An aspartate on one helix stands out in this site on a virion protein from an unclassified Caudoviricetes phage: the starting nanobody gathers much of its CDR2 loop around that one acidic residue.

The target: MSTRLFTVPVVMGDLNRVAERIVRQIVVNSVATLREVTPRDTSWARANWVPNIGAPRTDPLGNYPGRGGHAGPQLQEQDTLATRVLLQYRLNMGAVYISNNVPYIGRLNEGSSGQAPAGFVQSAIARVIQDTIRQFGGRDISRG

The starting nanobody, numbered sequentially rather than by an antibody scheme: EVQLVESGGGLVQAGGSLRLSCVASGITIKKNLLAWYRQPPGNERDWVATIYSESTYYADSVKGRFTVSRDNAKNTLYLQMNSLEPEDTATYYCWDFIEEIWGQGTLVTVSS

Modelled complex:
């Protein structure tokens, strides 16, 4: 008999890699979508969608730059932190949390800005889930 | 089918410039973590540059000479290479860290 038998550890390894790629894509799509739809006044709120492995962050990046100010350094810091998560993440490290710790983020999500309707966070996540499922749902995800 | 296809390589004299392209199909590269690597003849694949979201990162050997960018409308990653040196001679590859896929490569030869 020349048939090669796969063991459970080999099958588990392949599923773990697929799951890890899906999680990374959800993180990328979520940060990008939330950053795009978050009101852009000073960009501080949209620069604060930060992924973290194992626990949500508890502090905002930087300080409120003031009306008419600019949160450019925080956008770069957000990108650097997200890059670290994307490079380091493995399935056995627990959940990836995306958090926003600016003090007024809740009021923005209640519709306090004309730039985004109430519930824009929930709408963004629903869109991300749908798009990610579509992205992976019709593909051959095995690597043979 | 998910593919990355590099192009734009060729022969160029030292001090010259080239622009490489990496066209993605079957995936959207918008905001993804993408990189350029290069493999000099007879050597290992070396990291060159990375782009994520609106941020870029470069190997020390190419800083100030190379620029990575992307055009989301064309689903294309670019590498602008200026002030080329003979040691930049290599096959250049694009890589998607999320999908874990390589392109086929495009050869750059820099003559002295």
């Amino acid at each position: 008999m020349s048939t090669r038998l796969f063991t459970v550890p080999v099958v588990m390894g392949d599923l773990n890699r697929v799951a890890e790629r899906i999680v990374r894509q959800i993180v990328v799509n979520s940060v990008a979508t939330l950053r795009e739809v978050t009101p852009r006044d000073t960009s501080w709120a949209r620069a604060n969608w930060v992924p973290n492995i194992g626990a949500p962050r508890t502090d905002p990046l930087g300080n409120y730059p003031g009306r008419g100010g600019h949160a450019g350094p925080q956008l770069q810091e957000q990108d650097t932190l997200a890059t670290r998560v994307l490079l380091q993440y493995r399935l056995n490290m627990g959940a990836v949390y995306i958090s926003n710790n600016v003090p007024y983020i809740g009021r923005l999500n209640e519709g306090s800005s004309g730039q985004a309707p109430a519930g824009f966070v929930q709408s963004a996540i629903a869109r991300v889930i749908q798009d990610t499922i579509r992205q992976f749902g019709g593909r051959d995800i095995s690597r043979g | 089918e998910v593919q990355l296809v590099e192009s734009g390589g060729g022969l160029v004299q030292a001090g010259g410039s080239l622009r490489l392209s990496c066209v993605a199909s079957g995936i959207t590269i918008k905001k993804n973590l993408l990189a350029w690597y290069r493999q000099p003849p007879g050597n290992e694949r070396d990291w060159v540059a990375t782009i994520y979201s609106e941020s870029t990162y470069y190997a020390d050997s190419v800083k100030g000479r190379f620029t990575v960018s992307r055009d989301n409308a064309k689903n294309t990653l670019y590498l602008q290479m200026n002030s080329l040196e003979p040691e930049d001679t290599a096959t250049y590859y694009c890589w998607d860290f999320i999908e874990e896929i390589w392109g086929q490569g495009t050869l750059v030869t820099v003559s002295s």

The aspartate is the target's D79, and leucines and arginines lie elsewhere across the mostly helical site. All structures and binding effects here come from computation, not experiment. Each design is built on and compared with the baseline, the best design so far. Mutations are always in the nanobody, and the residues they contact belong to the target.

What does L33F+S55D do? In CDR1, L33 rests against the target's T83, L86 and L87, while S55 in CDR2 hydrogen-bonds to D79. The pair is predicted to impair binding severely, and no reliable pose emerges. Phenylalanine may crowd the helix, and aspartate may repel D79.

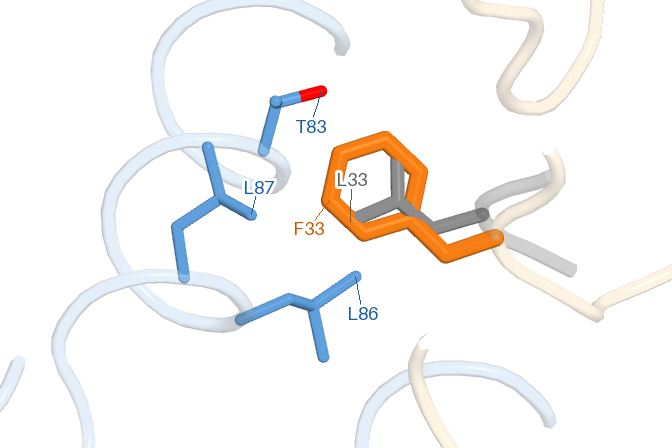
L33F laid onto the earlier design's pose near T83, L86 and L87, with the old side chain gray, the new one orange and target residues blue. Dashes in these pictures mark polar contacts in a single prediction; the text counts only contacts that most of the models share.

How about L33W+S55H, replacing the same leucine and D79-binding serine? This is predicted to be very harmful, and the nanobody has no convincing placement. Both side chains grow considerably, so crowding is plausible at either.

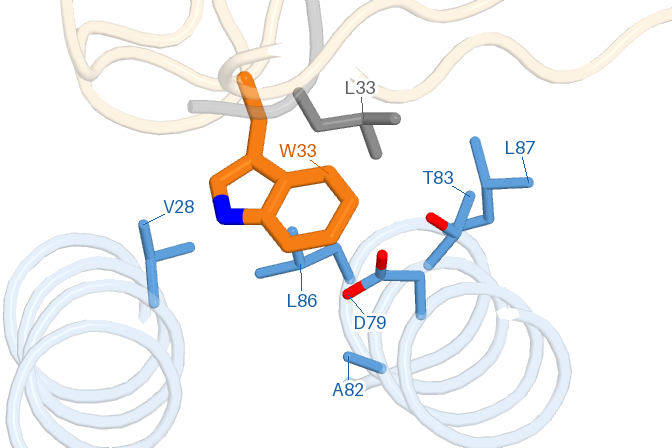
L33W with target residues including T83, L86 and L87.

Does S53R+S55N suit the aspartate? Both CDR2 serines hydrogen-bond to D79, and S53 also reaches the target's R35. Predicted binding falls sharply, with no dependable pose. Arginine could pair with D79 in principle, but may be repelled by R35.

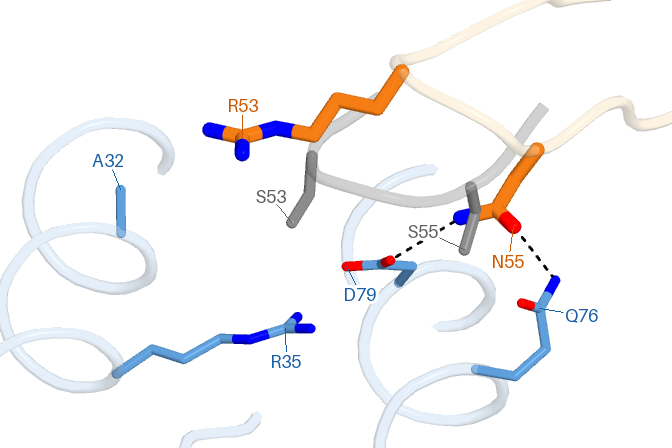
S53R+S55N with A32, R35, Q76 and D79.

What happens with S53T+E99W? S53 links R35 and D79, while E99 in CDR3 forms a salt bridge with R139 and hydrogen bonds with Q135 and, through backbone, R143. The design is predicted to impair binding greatly, and its pose is uncertain. Threonine's branch or tryptophan's bulk may fit poorly.

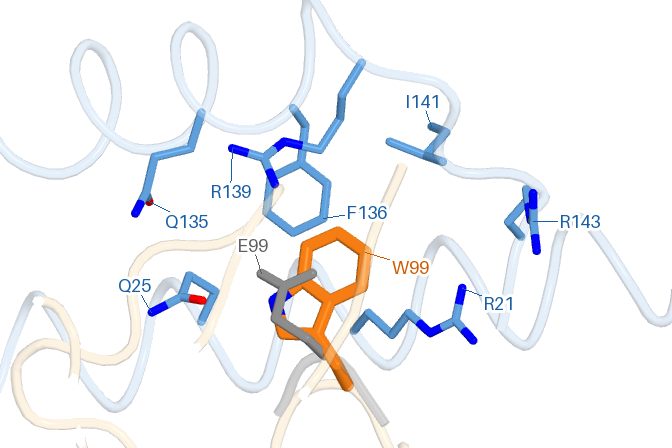
E99W with target residues including Q135, F136, R139 and R143.

And Y52S+S53D? Y52 in CDR2 lies against D79, A82 and L86, beside the bridging S53. This is predicted to be strongly harmful, leaving no trustworthy pose. Losing the ring or putting an acid near D79 could explain it.

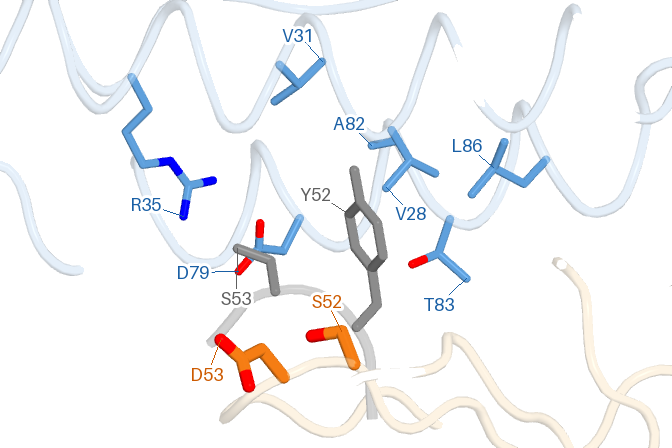
Y52S+S53D with target residues including R35, D79, A82 and L86.

How does Y57R+E99L fare? Y57 in CDR2 hydrogen-bonds to T80, and E99 holds the polar links to Q135, R139 and R143. The pair is predicted to improve binding and becomes the baseline. R57 keeps the T80 bond, L99 trades those links for contact with F136, and the nanobody's E100 gains a salt bridge to R21. Covering a hydrophobic ring may be worth more than an exposed ion pair, though R57 could contribute too.

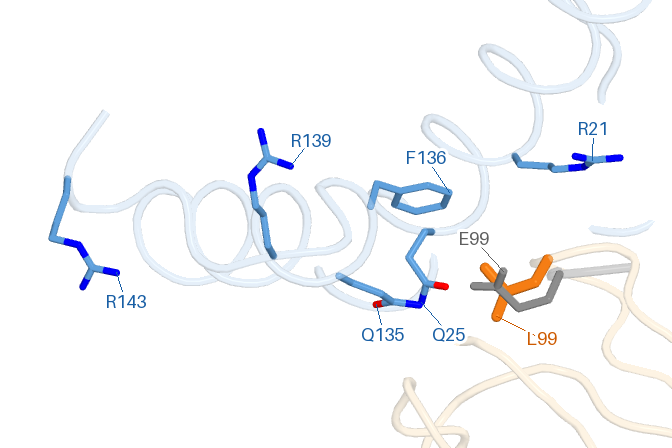
E99L with target residues including R21, Q135, F136 and R139.

What about L33Y+F97H? L33 touches T83, L86 and L87, while F97 in CDR3 leans on L87 and has a backbone hydrogen bond with R24. The combination is predicted to be harmful. H97 hydrogen-bonds to L86's backbone, but Y33 loses L86 and the nanobody's R57 loses T80. Tyrosine may fit this patch less well than leucine.

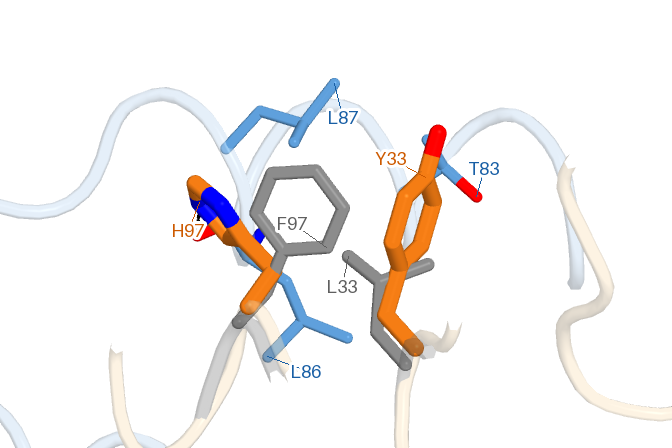
L33Y+F97H with T83, L86 and L87.

Does G26D+N32Q matter? In CDR1, G26 has no lasting target contact, and N32 hydrogen-bonds to Q25. The design is predicted to be helpful, and both mutations are carried forward. D26 stays off the target and Q32 keeps the Q25 bond, while the nanobody's Y52 gains V28 and its R57 loses T80. Glutamine's extra reach may let the loops settle better, but the contacts offer no clear explanation.

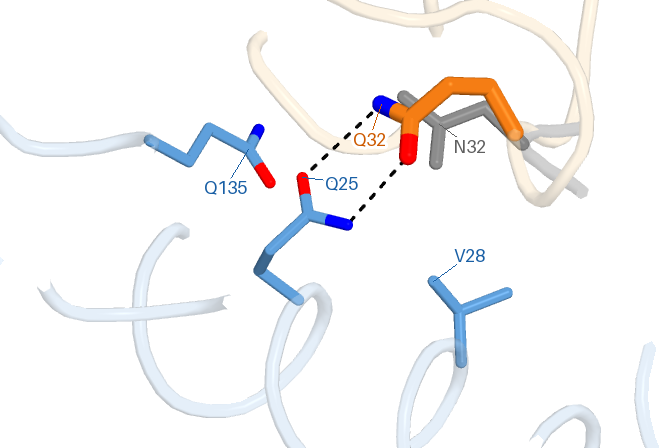
N32Q with Q25, V28 and Q135.

What comes of T28S+S53I? The nanobody's T28, in CDR1, makes no persistent contact, whereas S53 bonds to R35 and D79. A large loss of binding is predicted. S28 remains free, and I53 rests on A32 and R35 without those hydrogen bonds. A branched, nonpolar side chain may sit awkwardly here, despite a new salt bridge from the nanobody's E54 to R35.

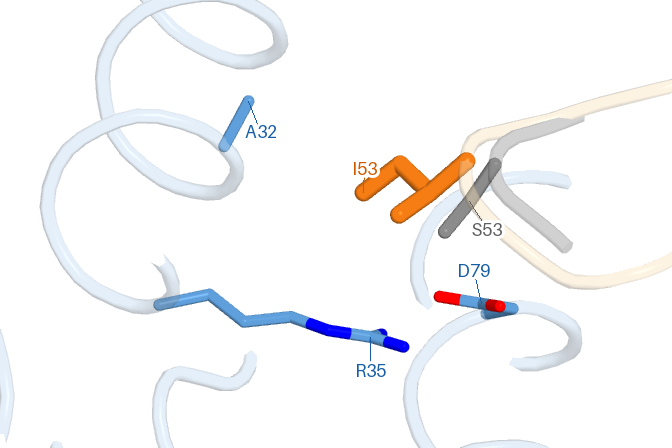
S53I with A32, R35 and D79.

And T28I+L33G, changing that free threonine and the leucine on T83, L86 and L87? This is predicted to be harmless but no improvement, so the baseline stays. Neither new residue holds a contact, and the pose shifts. The nanobody's W95 now meets L87 and its F97 meets T83, perhaps covering for the missing leucine.

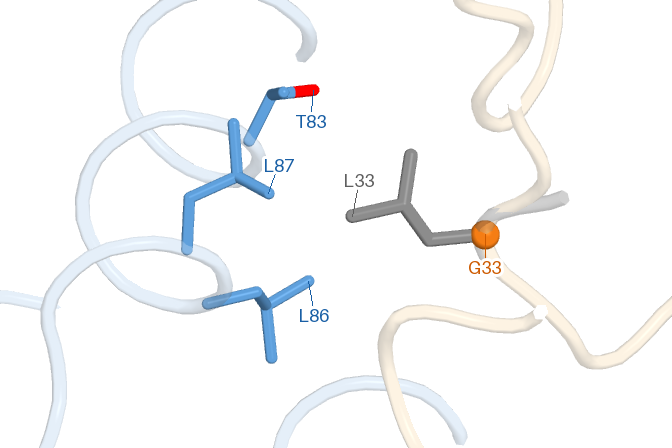
L33G with T83, L86 and L87.

How does the site take L33I+S55T? These are conservative swaps of the leucine on T83, L86 and L87 and a serine bonded to D79. They are predicted to impair binding. T55 keeps its bond, but I33 misses L87 and the nanobody's Y52 loses L86. Both newcomers branch close to the backbone, which may disturb the fit.

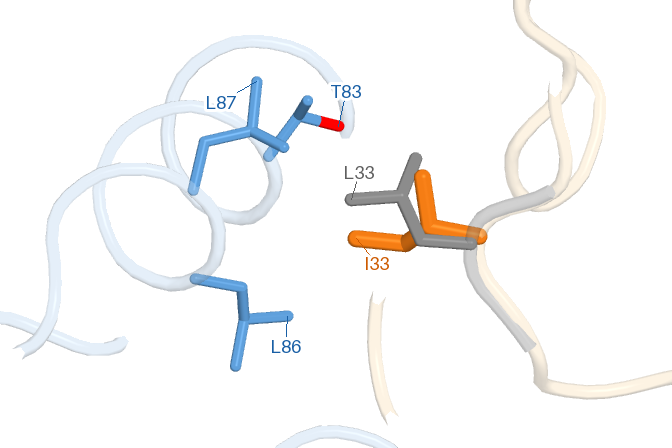
L33I with T83, L86 and L87.

What follows from L33Y+E54R? L33 covers its usual patch, while E54 in CDR2 only grazes R35 and D79. The pair is predicted to be very harmful. Y33 retains only T83, and R54, despite a backbone hydrogen bond with D79, brings positive charge close to R35. Repulsion probably compounds poorer packing.

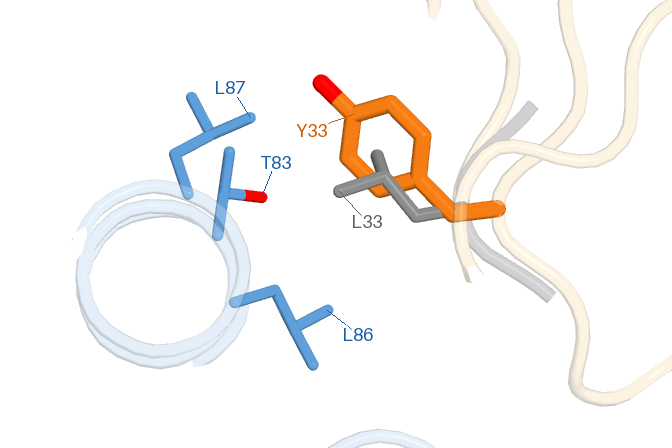
L33Y with T83, L86 and L87.

What if Q32N+L99E restores two starting residues? Q32 bonds to Q25, while L99 touches F136 and has a backbone hydrogen bond with R21. The reversal is predicted to impair binding greatly. N32 keeps Q25 and E99 regains R139, but the F136 contact goes, as do the nanobody's links from Y52 to V28 and from E100 to R21. At least one of Q32 and L99 therefore appears to matter.

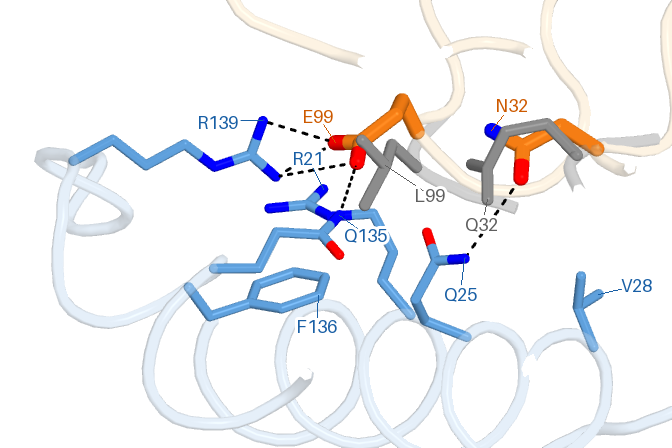
Q32N+L99E with target residues including R21, Q25, F136 and R139.

Where does L33F+Y52Q lead? Both old residues touch L86, and Y52 also spans V28, D79 and A82. The design is predicted to be severely harmful, with no credible pose. Adding a ring at one position and removing one at the other may spoil their shared hydrophobic surface.

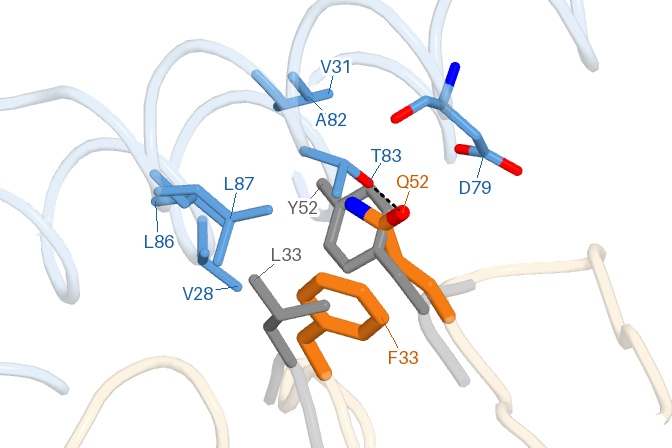
L33F+Y52Q with target residues including V28, A82, L86 and L87.

What is the effect of K31N+F97H? K31 in CDR1 lies against N29 and A32, and F97 against L87. This pair is predicted to improve binding and becomes the baseline. N31 hydrogen-bonds to N29 and touches V28 and A32. H97 keeps L87, bonds to L86's backbone and has a backbone hydrogen bond with R24. Both seem to add polar anchors while preserving packing. F97H's presence here also points toward L33Y as the trouble in their earlier pairing.

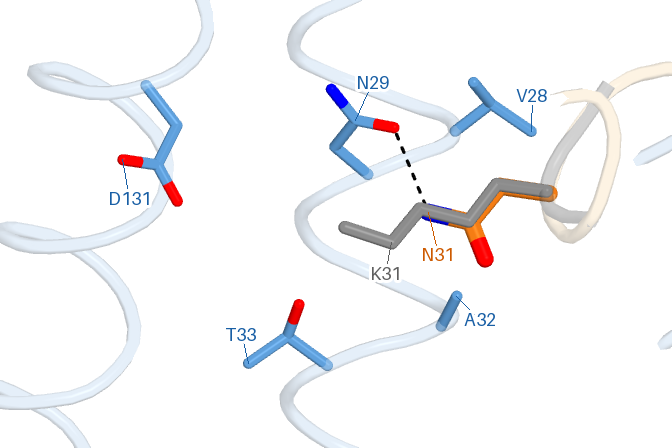
K31N with target residues including V28, N29 and A32.

How about S53M+L99Y, replacing the serine between R35 and D79 and the leucine on F136? Predicted binding is essentially unchanged, and the baseline stands. M53 lies along A32, R35 and D79, and Y99 touches R21 and F136, while the nanobody's N31 loses its N29 bond. Added packing may offset lost hydrogen bonds, and flexible methionine may fit where isoleucine does not.

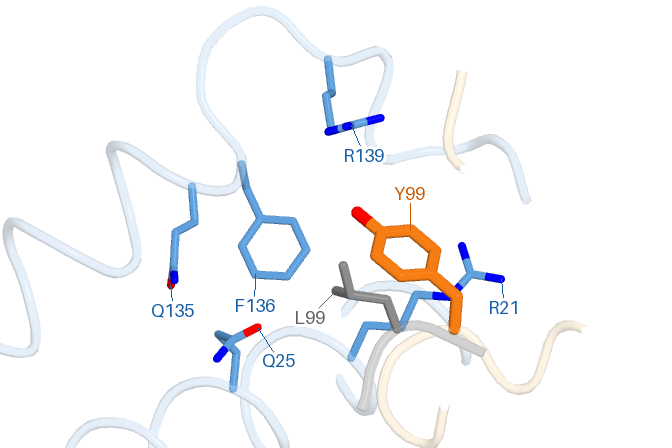
S53M's partner mutation L99Y with target residues including R21 and F136.

And N31T+Y52R? N31 bonds to N29 and touches V28 and A32, while Y52 spans V28, D79, A82 and L86. The changes are predicted to be strongly harmful. T31 keeps N29 and V28 but loses A32. R52 forms a salt bridge with D79 and a hydrogen bond with T83, yet tyrosine's packing disappears and the nanobody's S53 loses R35. The ion pair probably cannot replace the ring.

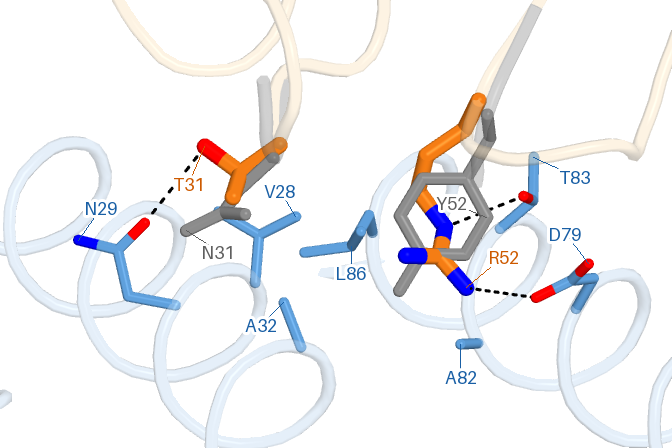
N31T+Y52R with target residues including V28, N29, D79 and T83.

The best design overall carries G26D+K31N+N32Q+Y57R+F97H+E99L. It has a confidently modelled interface and is predicted to bind far better than the start.

Its sequence: EVQLVESGGGLVQAGGSLRLSCVASDITIKNQLLAWYRQPPGNERDWVATIYSESTRYADSVKGRFTVSRDNAKNTLYLQMNSLEPEDTATYYCWDHILEIWGQGTLVTVSS

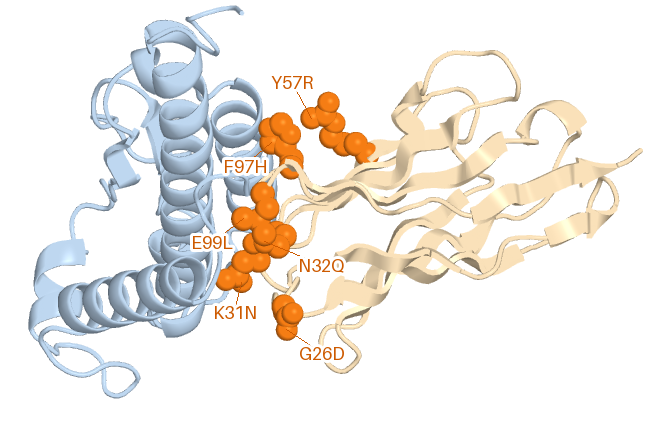
The final complex, with the target pale blue, the nanobody pale orange and side chains that differ from the start as orange spheres.

Although every mutation was tried in a pair, the predictions favor a consistent pattern. The target's V28, A82, L86 and L87 want hydrophobic cover, supplied by the nanobody's Y52, L33 and I98. Its D79 suits small hydrogen-bonding side chains at nanobody positions 53 and 55, although methionine at 53 appears tolerable.

In CDR1, the predictions favor N31 and Q32 as neutral polar partners for the target's N29 and Q25. In CDR3, they favor H97 by the L86 backbone, a hydrophobic residue at 99 against F136, and the acidic E100 between R21 and R24.

They argue against aromatics at nanobody position 33, loss of the ring at 52, branched side chains at 53 or 55, acids at those positions beside the target's D79, and arginine close to its R35. On this surface, a new salt bridge is not expected to repay the loss of good packing.